# Tuning a minibinder against the UPF0102 protein AKJ08_1667

The target was AKJ08_1667, a bacterial protein of the UPF0102 family. Its binding site combined a largely nonpolar helix face, an adjoining strand, several arginines and the C-terminal tail.

Target sequence: MSRAPARPSERRARGLAAEARAAAWLEEQGWEILDRNHVCRRGEVDIVASKGDTLVFVEVRSRTGTGFGHPLESISFRKRRRVIAAATDWAVRANLLNQRFIRFDVITVIDRGEGEDELHWIEGAFDAEGAC

Starting minibinder, 69 residues: KLYNKAEIAVIFVDSAITWNKENGELPEANEPLYEYAKLAVESGLYSPEQQKEAKKYIKEQEALLKALQ

The two are predicted to dock like this:
Amino acid sequence: MSRAPARPSERRARGLAAEARAAAWLEEQGWEILDRNHVCRRGEVDIVASKGDTLVFVEVRSRTGTGFGHPLESISFRKRRRVIAAATDWAVRANLLNQRFIRFDVITVIDRGEGEDELHWIEGAFDAEGAC
Amino acid sequence: KLYNKAEIAVIFVDSAITWNKENGELPEANEPLYEYAKLAVESGLYSPEQQKEAKKYIKEQEALLKALQ
């Protein structure tokens, strides 16, 4: 069934490890990491990356091995809105009025225990039109 | 989905307008979003109601930005 909740320090460490793993994976796929942990008053986004003319805003999810944990679970309406708000803030500060395409992705890192993990990258994980 | 420049403008401006309405906040001067709002209105991608809201946002930004001069 579900595991006992990890201590706060362990959750932070696991989240940081998952984000680092996701960033490394994106670099392996040819993406340049432009920013990490962008936070504004209205929301947050874990990774901003680019490849060619495309920017991707990535939410990283960390899970522990549940066997049937569903890495494809849809991101909540509220979380989608927070990611879009942070993306807006980032784009305003980066002055992105010119020549980019944007996509919103989710990367889920599942800790299977004993140093094993799985990474699931969902390109275009959600549309922005319904979540604004 | 991969979003182009016009679609990006629509998404970002709608996010800002929706946030302000839901949280009872007044818009703050924001020149990049003002430029996006003009692109979004010109794009034809908004519903008539979204178009009205975006045009209102543009007028608000014009007043706010002028006040900074």

In the starting model, the binder's N-terminal loop lay along the target strand at F101 and I102. Its first helix ran from there toward target R42 and R81, while its second met target V92 and L97. Nothing was measured in an assay: all structures and effects on binding were computed. Each mutant was made from, and compared with, the best design so far, called the incumbent.

## 1. Q50K

Binder Q50, in helix 3, had no consistent contact with the target. Q50K vs. the incumbent: predicted binding was stronger, and the substitution was carried forward.

The lysine found no steady partner in this model either, and binder K1 and Y3 lost their contacts with target E129. These changes did not explain the gain.

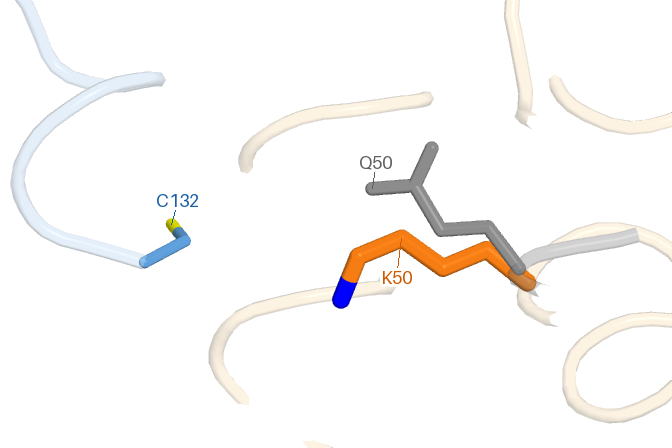
Q50K near target C132, with the old side chain in gray, the new one in orange and the target in blue. These views use one predicted model apiece and draw its polar contacts as dashes; the text goes by what most predictions agree on, which may be fewer bonds.

## 2. F12M

Binder F12, in helix 1, nestled among target A87, T88, A91 and I102. Following F12M, the binder was predicted to bind more weakly, so F12 stayed.

Methionine reached only T88 and A91, and two hydrogen bonds disappeared, from binder Y3 to target D127 and from binder Y36 to target L96, although Y3 gained one to target E129. A flexible chain probably filled the space between helix and strand less well than a broad ring.

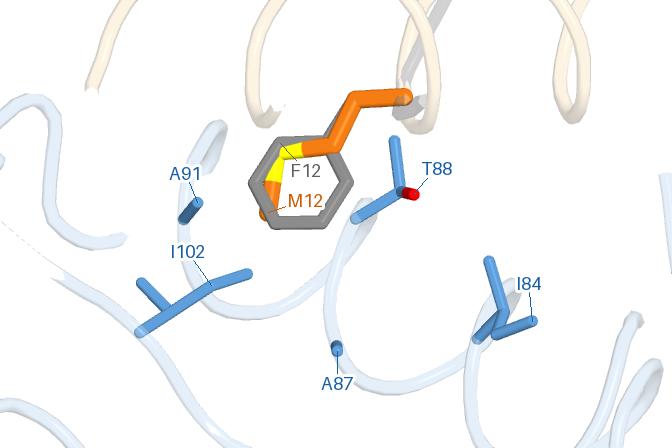
F12M among target I84, A87, T88, A91 and I102.

## 3. I8R

Binder I8, early in helix 1, rested against target F101 and I102. When it came to I8R, modelled binding got far worse, and the mutant was dropped.

Arginine kept the I102 contact and hydrogen-bonded to the backbone of target Q99, but lost F101. One hydrogen bond was probably too little to pay for placing a long, charged side chain against this nonpolar patch.

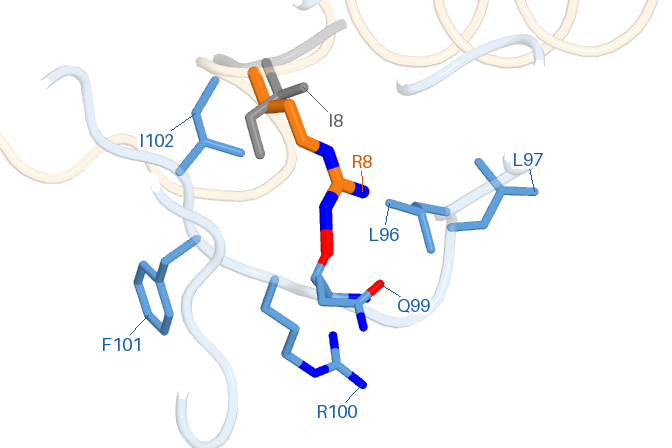
I8R beside target L97, Q99, F101 and I102.

## 4. W19Q

Farther along helix 1, binder W19 lay against target R42. W19Q vs. the incumbent: computed binding was far weaker, and tryptophan remained.

Glutamine replaced the packing with a hydrogen bond to R42, and binder Y3 lost its bond to target D127. Aromatic faces pair well with arginine's flat, positive group, and an exposed hydrogen bond, competing with water, was likely a poor replacement.

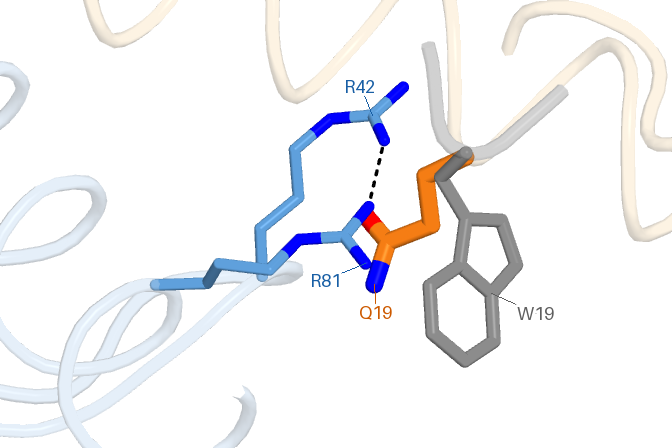
W19Q with target R42 and R81, the old binder superimposed on the new pose.

## 5. S15Y

Binder S15, midway along helix 1, only grazed target I84, A85 and T88. Following S15Y, the binder was expected to bind much more weakly, and serine was retained.

Tyrosine pressed against target R42, I84 and A85, while binder Y3 gained contact with target E129 and lost its bond to D127. The added contacts may have reflected crowding, with a large ring wedged where the two helices approached closely.

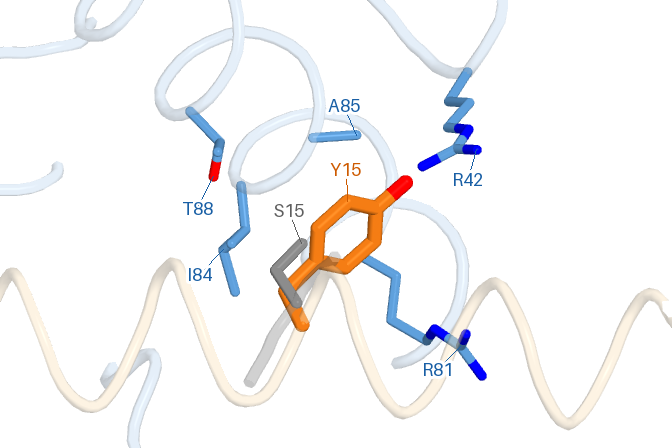
S15Y facing target R42, I84, A85 and T88.

## 6. L2W

Binder L2, in the N-terminal loop, touched target F101 and R103. With L2W, predicted binding got worse, leaving the incumbent in place.

Tryptophan kept both partners and added target W31, T54 and I102, so the contacts offered no clear reason for the decline. Accommodating the bulky ring may have cost more than the wider footprint returned.

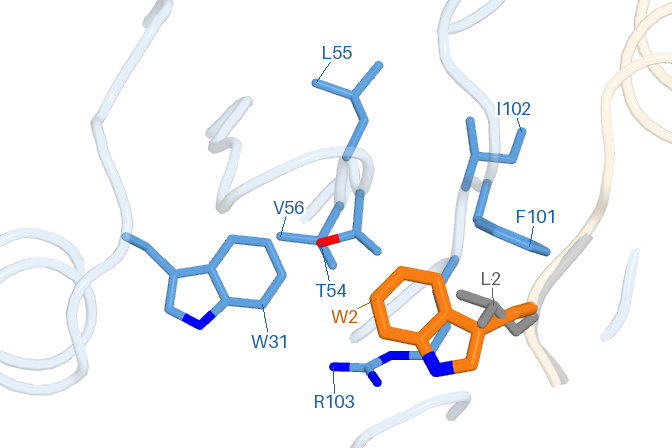
L2W with target W31, T54, F101, I102 and R103.

## 7. N4S

Binder N4, just before helix 1, leaned on target F101. N4S vs. the incumbent: weaker in the prediction, so asparagine stayed.

Serine made only glancing contact with target R100 and F101. Both residues commonly cap the start of a helix, which suggested that the shorter reach toward F101 was the problem.

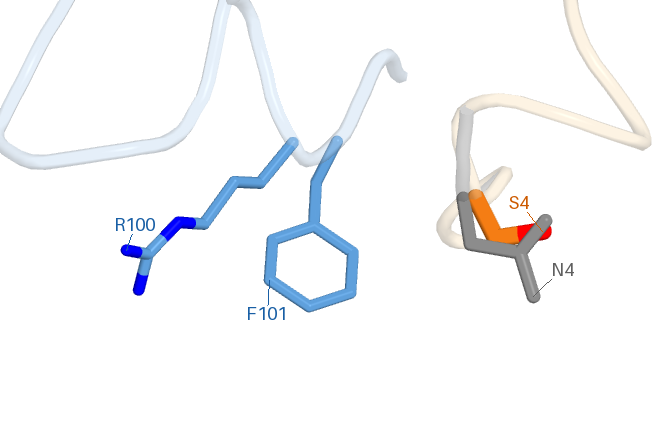
N4S next to target R100 and F101.

## 8. Y36R

Binder Y36, in helix 2, sat against target L97 and hydrogen-bonded to the backbone of L96. Following Y36R, the modelled binder bound more weakly, and the substitution was discarded.

Arginine still touched L97 but lost the hydrogen bond. Nearby, binder L33 shifted from target V92 to T88, and binder F12 picked up L97. Tyrosine's rigid ring and hydroxyl apparently seated this helix better than a flexible, charged chain.

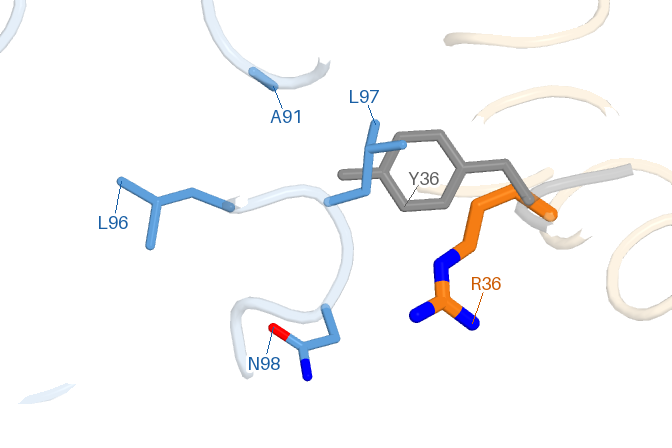
Y36R alongside target A91, L96, L97 and N98.

## 9. L2T

This mutant put threonine in place of binder L2, the loop residue touching target F101 and R103. As for L2T, predicted binding stayed about where it was, and the incumbent kept its leucine.

Threonine held on to F101 alone. Taken with L2W, this suggested that the R103 contact was dispensable and that extra bulk here bought nothing.

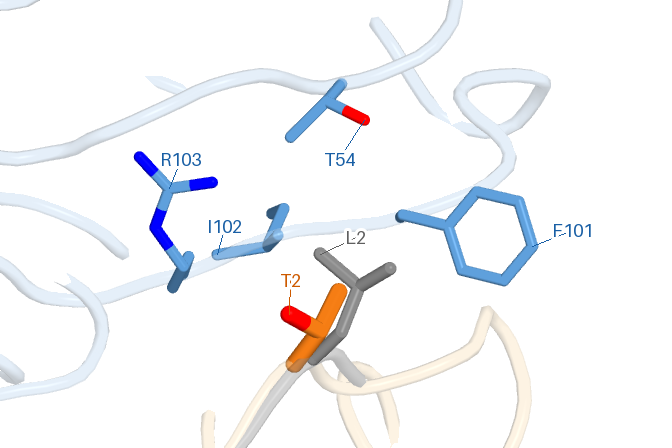
L2T near target T54, F101, I102 and R103.

## 10. L33Q

Binder L33, in helix 2, made a hydrophobic contact with target V92. L33Q vs. the incumbent: expected binding was far weaker, so leucine remained.

Glutamine merely brushed target T88 and V92. Binder I8 also lost target F101, and binder Y36 lost its bond to target L96. A polar amide probably suited the valine surface poorly, loosening neighbouring parts of the interface.

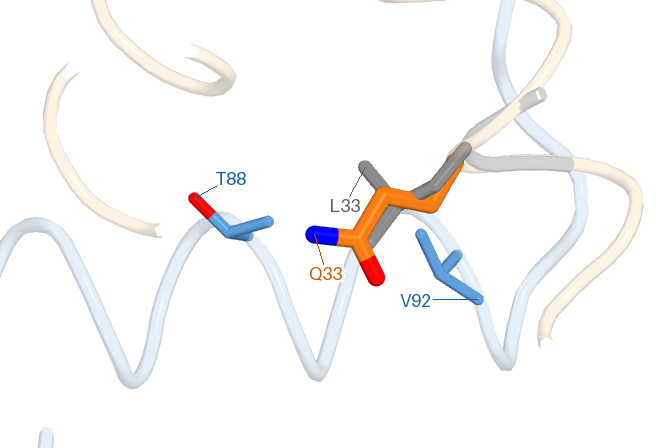
L33Q opposite target T88 and V92.

## 11. A16V

Binder A16, in helix 1, had no lasting contact with the target. Following A16V, the binder was predicted to bind more strongly, and this substitution joined Q50K in the incumbent.

Valine only skimmed target R42 and T88, but neighbouring binder S15 gained a hydrogen bond to R42. The benefit may have been partly indirect, with a little extra nonpolar bulk settling the arginine within the serine's reach.

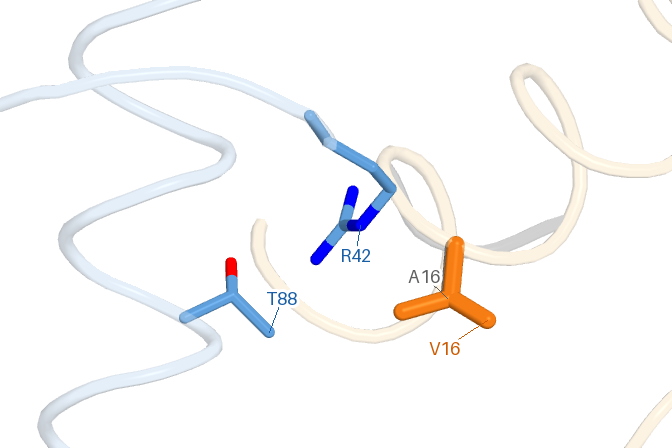
A16V near target R42 and T88.

## 12. T18S

Binder T18, in helix 1, lightly touched target R81. When it came to T18S, computed binding got worse, and threonine was kept.

Serine touched R81 just as lightly, but hydrogen bonds were lost from binder Y3 to target D127 and from binder K50 to the backbone of target G130, a bond the incumbent had by then acquired. Removing the methyl group may have altered how the target's tail lay, though the local contact gave no explanation.

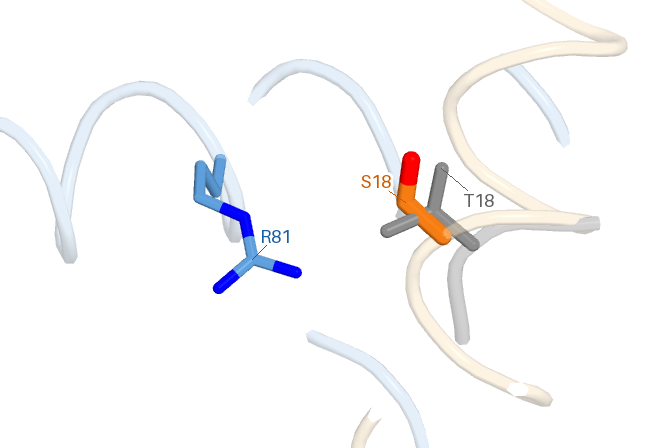
T18S beside target R81.

## 13. F12L

Leucine replaced binder F12, whose ring spanned target A87, T88, A91 and I102. F12L vs. the incumbent: predicted binding was far weaker, and phenylalanine stayed.

Only the T88 contact survived. Leucine and methionine both lost A87 and I102, so hydrophobicity alone seemed insufficient without the ring's reach and shape.

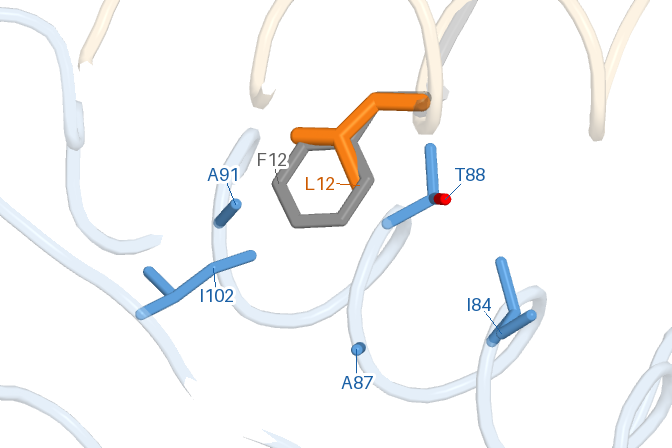
F12L among target I84, A87, T88, A91 and I102.

## 14. W19Y

Tyrosine replaced binder W19, which rested on target R42. Following W19Y, the binder was modelled to bind about as strongly as before, and the incumbent was unchanged.

The new ring also lay against R42. Set beside W19Q, this implied that an aromatic face mattered more than which of the two rings supplied it.

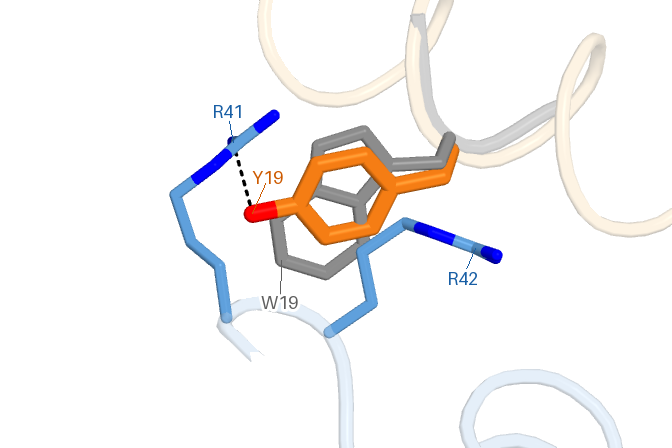
W19Y with target R41 and R42.

## 15. I8T

Threonine replaced binder I8, which contacted target F101 and I102. With I8T, predicted binding got better, and the substitution was carried forward with Q50K and A16V.

Threonine kept I102 and gave up F101, while binder K1 gained a backbone hydrogen bond to target D127. Since I8R also lost F101, that loss alone could not account for either outcome. A compact, uncharged side chain may have let the binder's N-terminal loop settle more favorably.

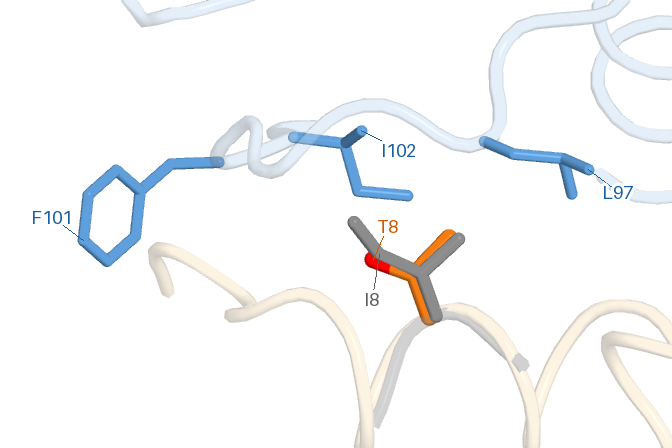
I8T beside target L97, F101 and I102.

## 16. K1Y

Binder K1, at the tip of the N-terminal loop, now made a backbone hydrogen bond to target D127. K1Y vs. the incumbent: computed binding was far weaker, and lysine was retained.

The mutant could not be placed reliably on the target, so its contacts were unknown. Lysine's positive charge may have suited the acidic stretch around D127, but that remained conjecture.

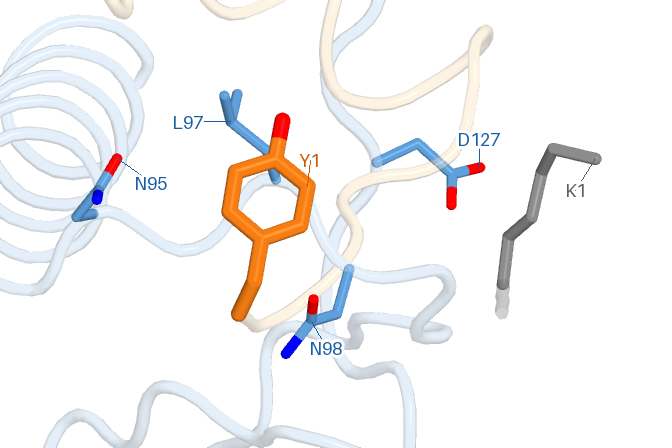
K1Y near target N95, L97, N98 and D127, the mutant overlaid on the earlier design's pose.

## The resulting design and what the target favored

The best design carried I8T, A16V and Q50K. It was predicted to bind far better than the start, with a confidently modelled interface.

Final sequence: KLYNKAETAVIFVDSVITWNKENGELPEANEPLYEYAKLAVESGLYSPEKQKEAKKYIKEQEALLKALQ

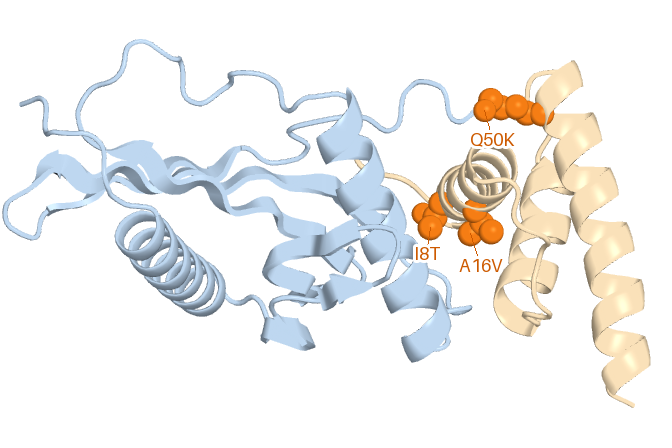
The final complex, with the target in pale blue, the binder in pale orange and the side chains that differ from the start as orange spheres.

In this model, binder Y3 paired backbone to backbone with target I102, and binder E22 and E25 formed salt bridges with target R81 and R41, respectively; none of the three was varied. Binder K50 met the target's tail from G130 to C132, a possible reason for its earlier gain.

The predictions favored a nonpolar, largely aromatic center on the binder: phenylalanine at 12 bridging the target's helix and strand, leucine at 33 against target V92, tyrosine at 36 against target L97, and tryptophan or tyrosine at 19 against target R42. Around it they preferred compact side chains, with threonine at 8 and 18, serine at 15 and valine at 16. At the edges they favored lysine at 1 and 50 and asparagine at 4, and accepted leucine or threonine at 2.

They disfavored large rings at binder positions 1, 2 and 15, arginine at 8 or 36, glutamine at 19 or 33, methionine or leucine at 12, and trimming 4 or 18 to serine. Matching each side chain's size and chemistry to its patch of target was a better guide to predicted binding than adding contacts.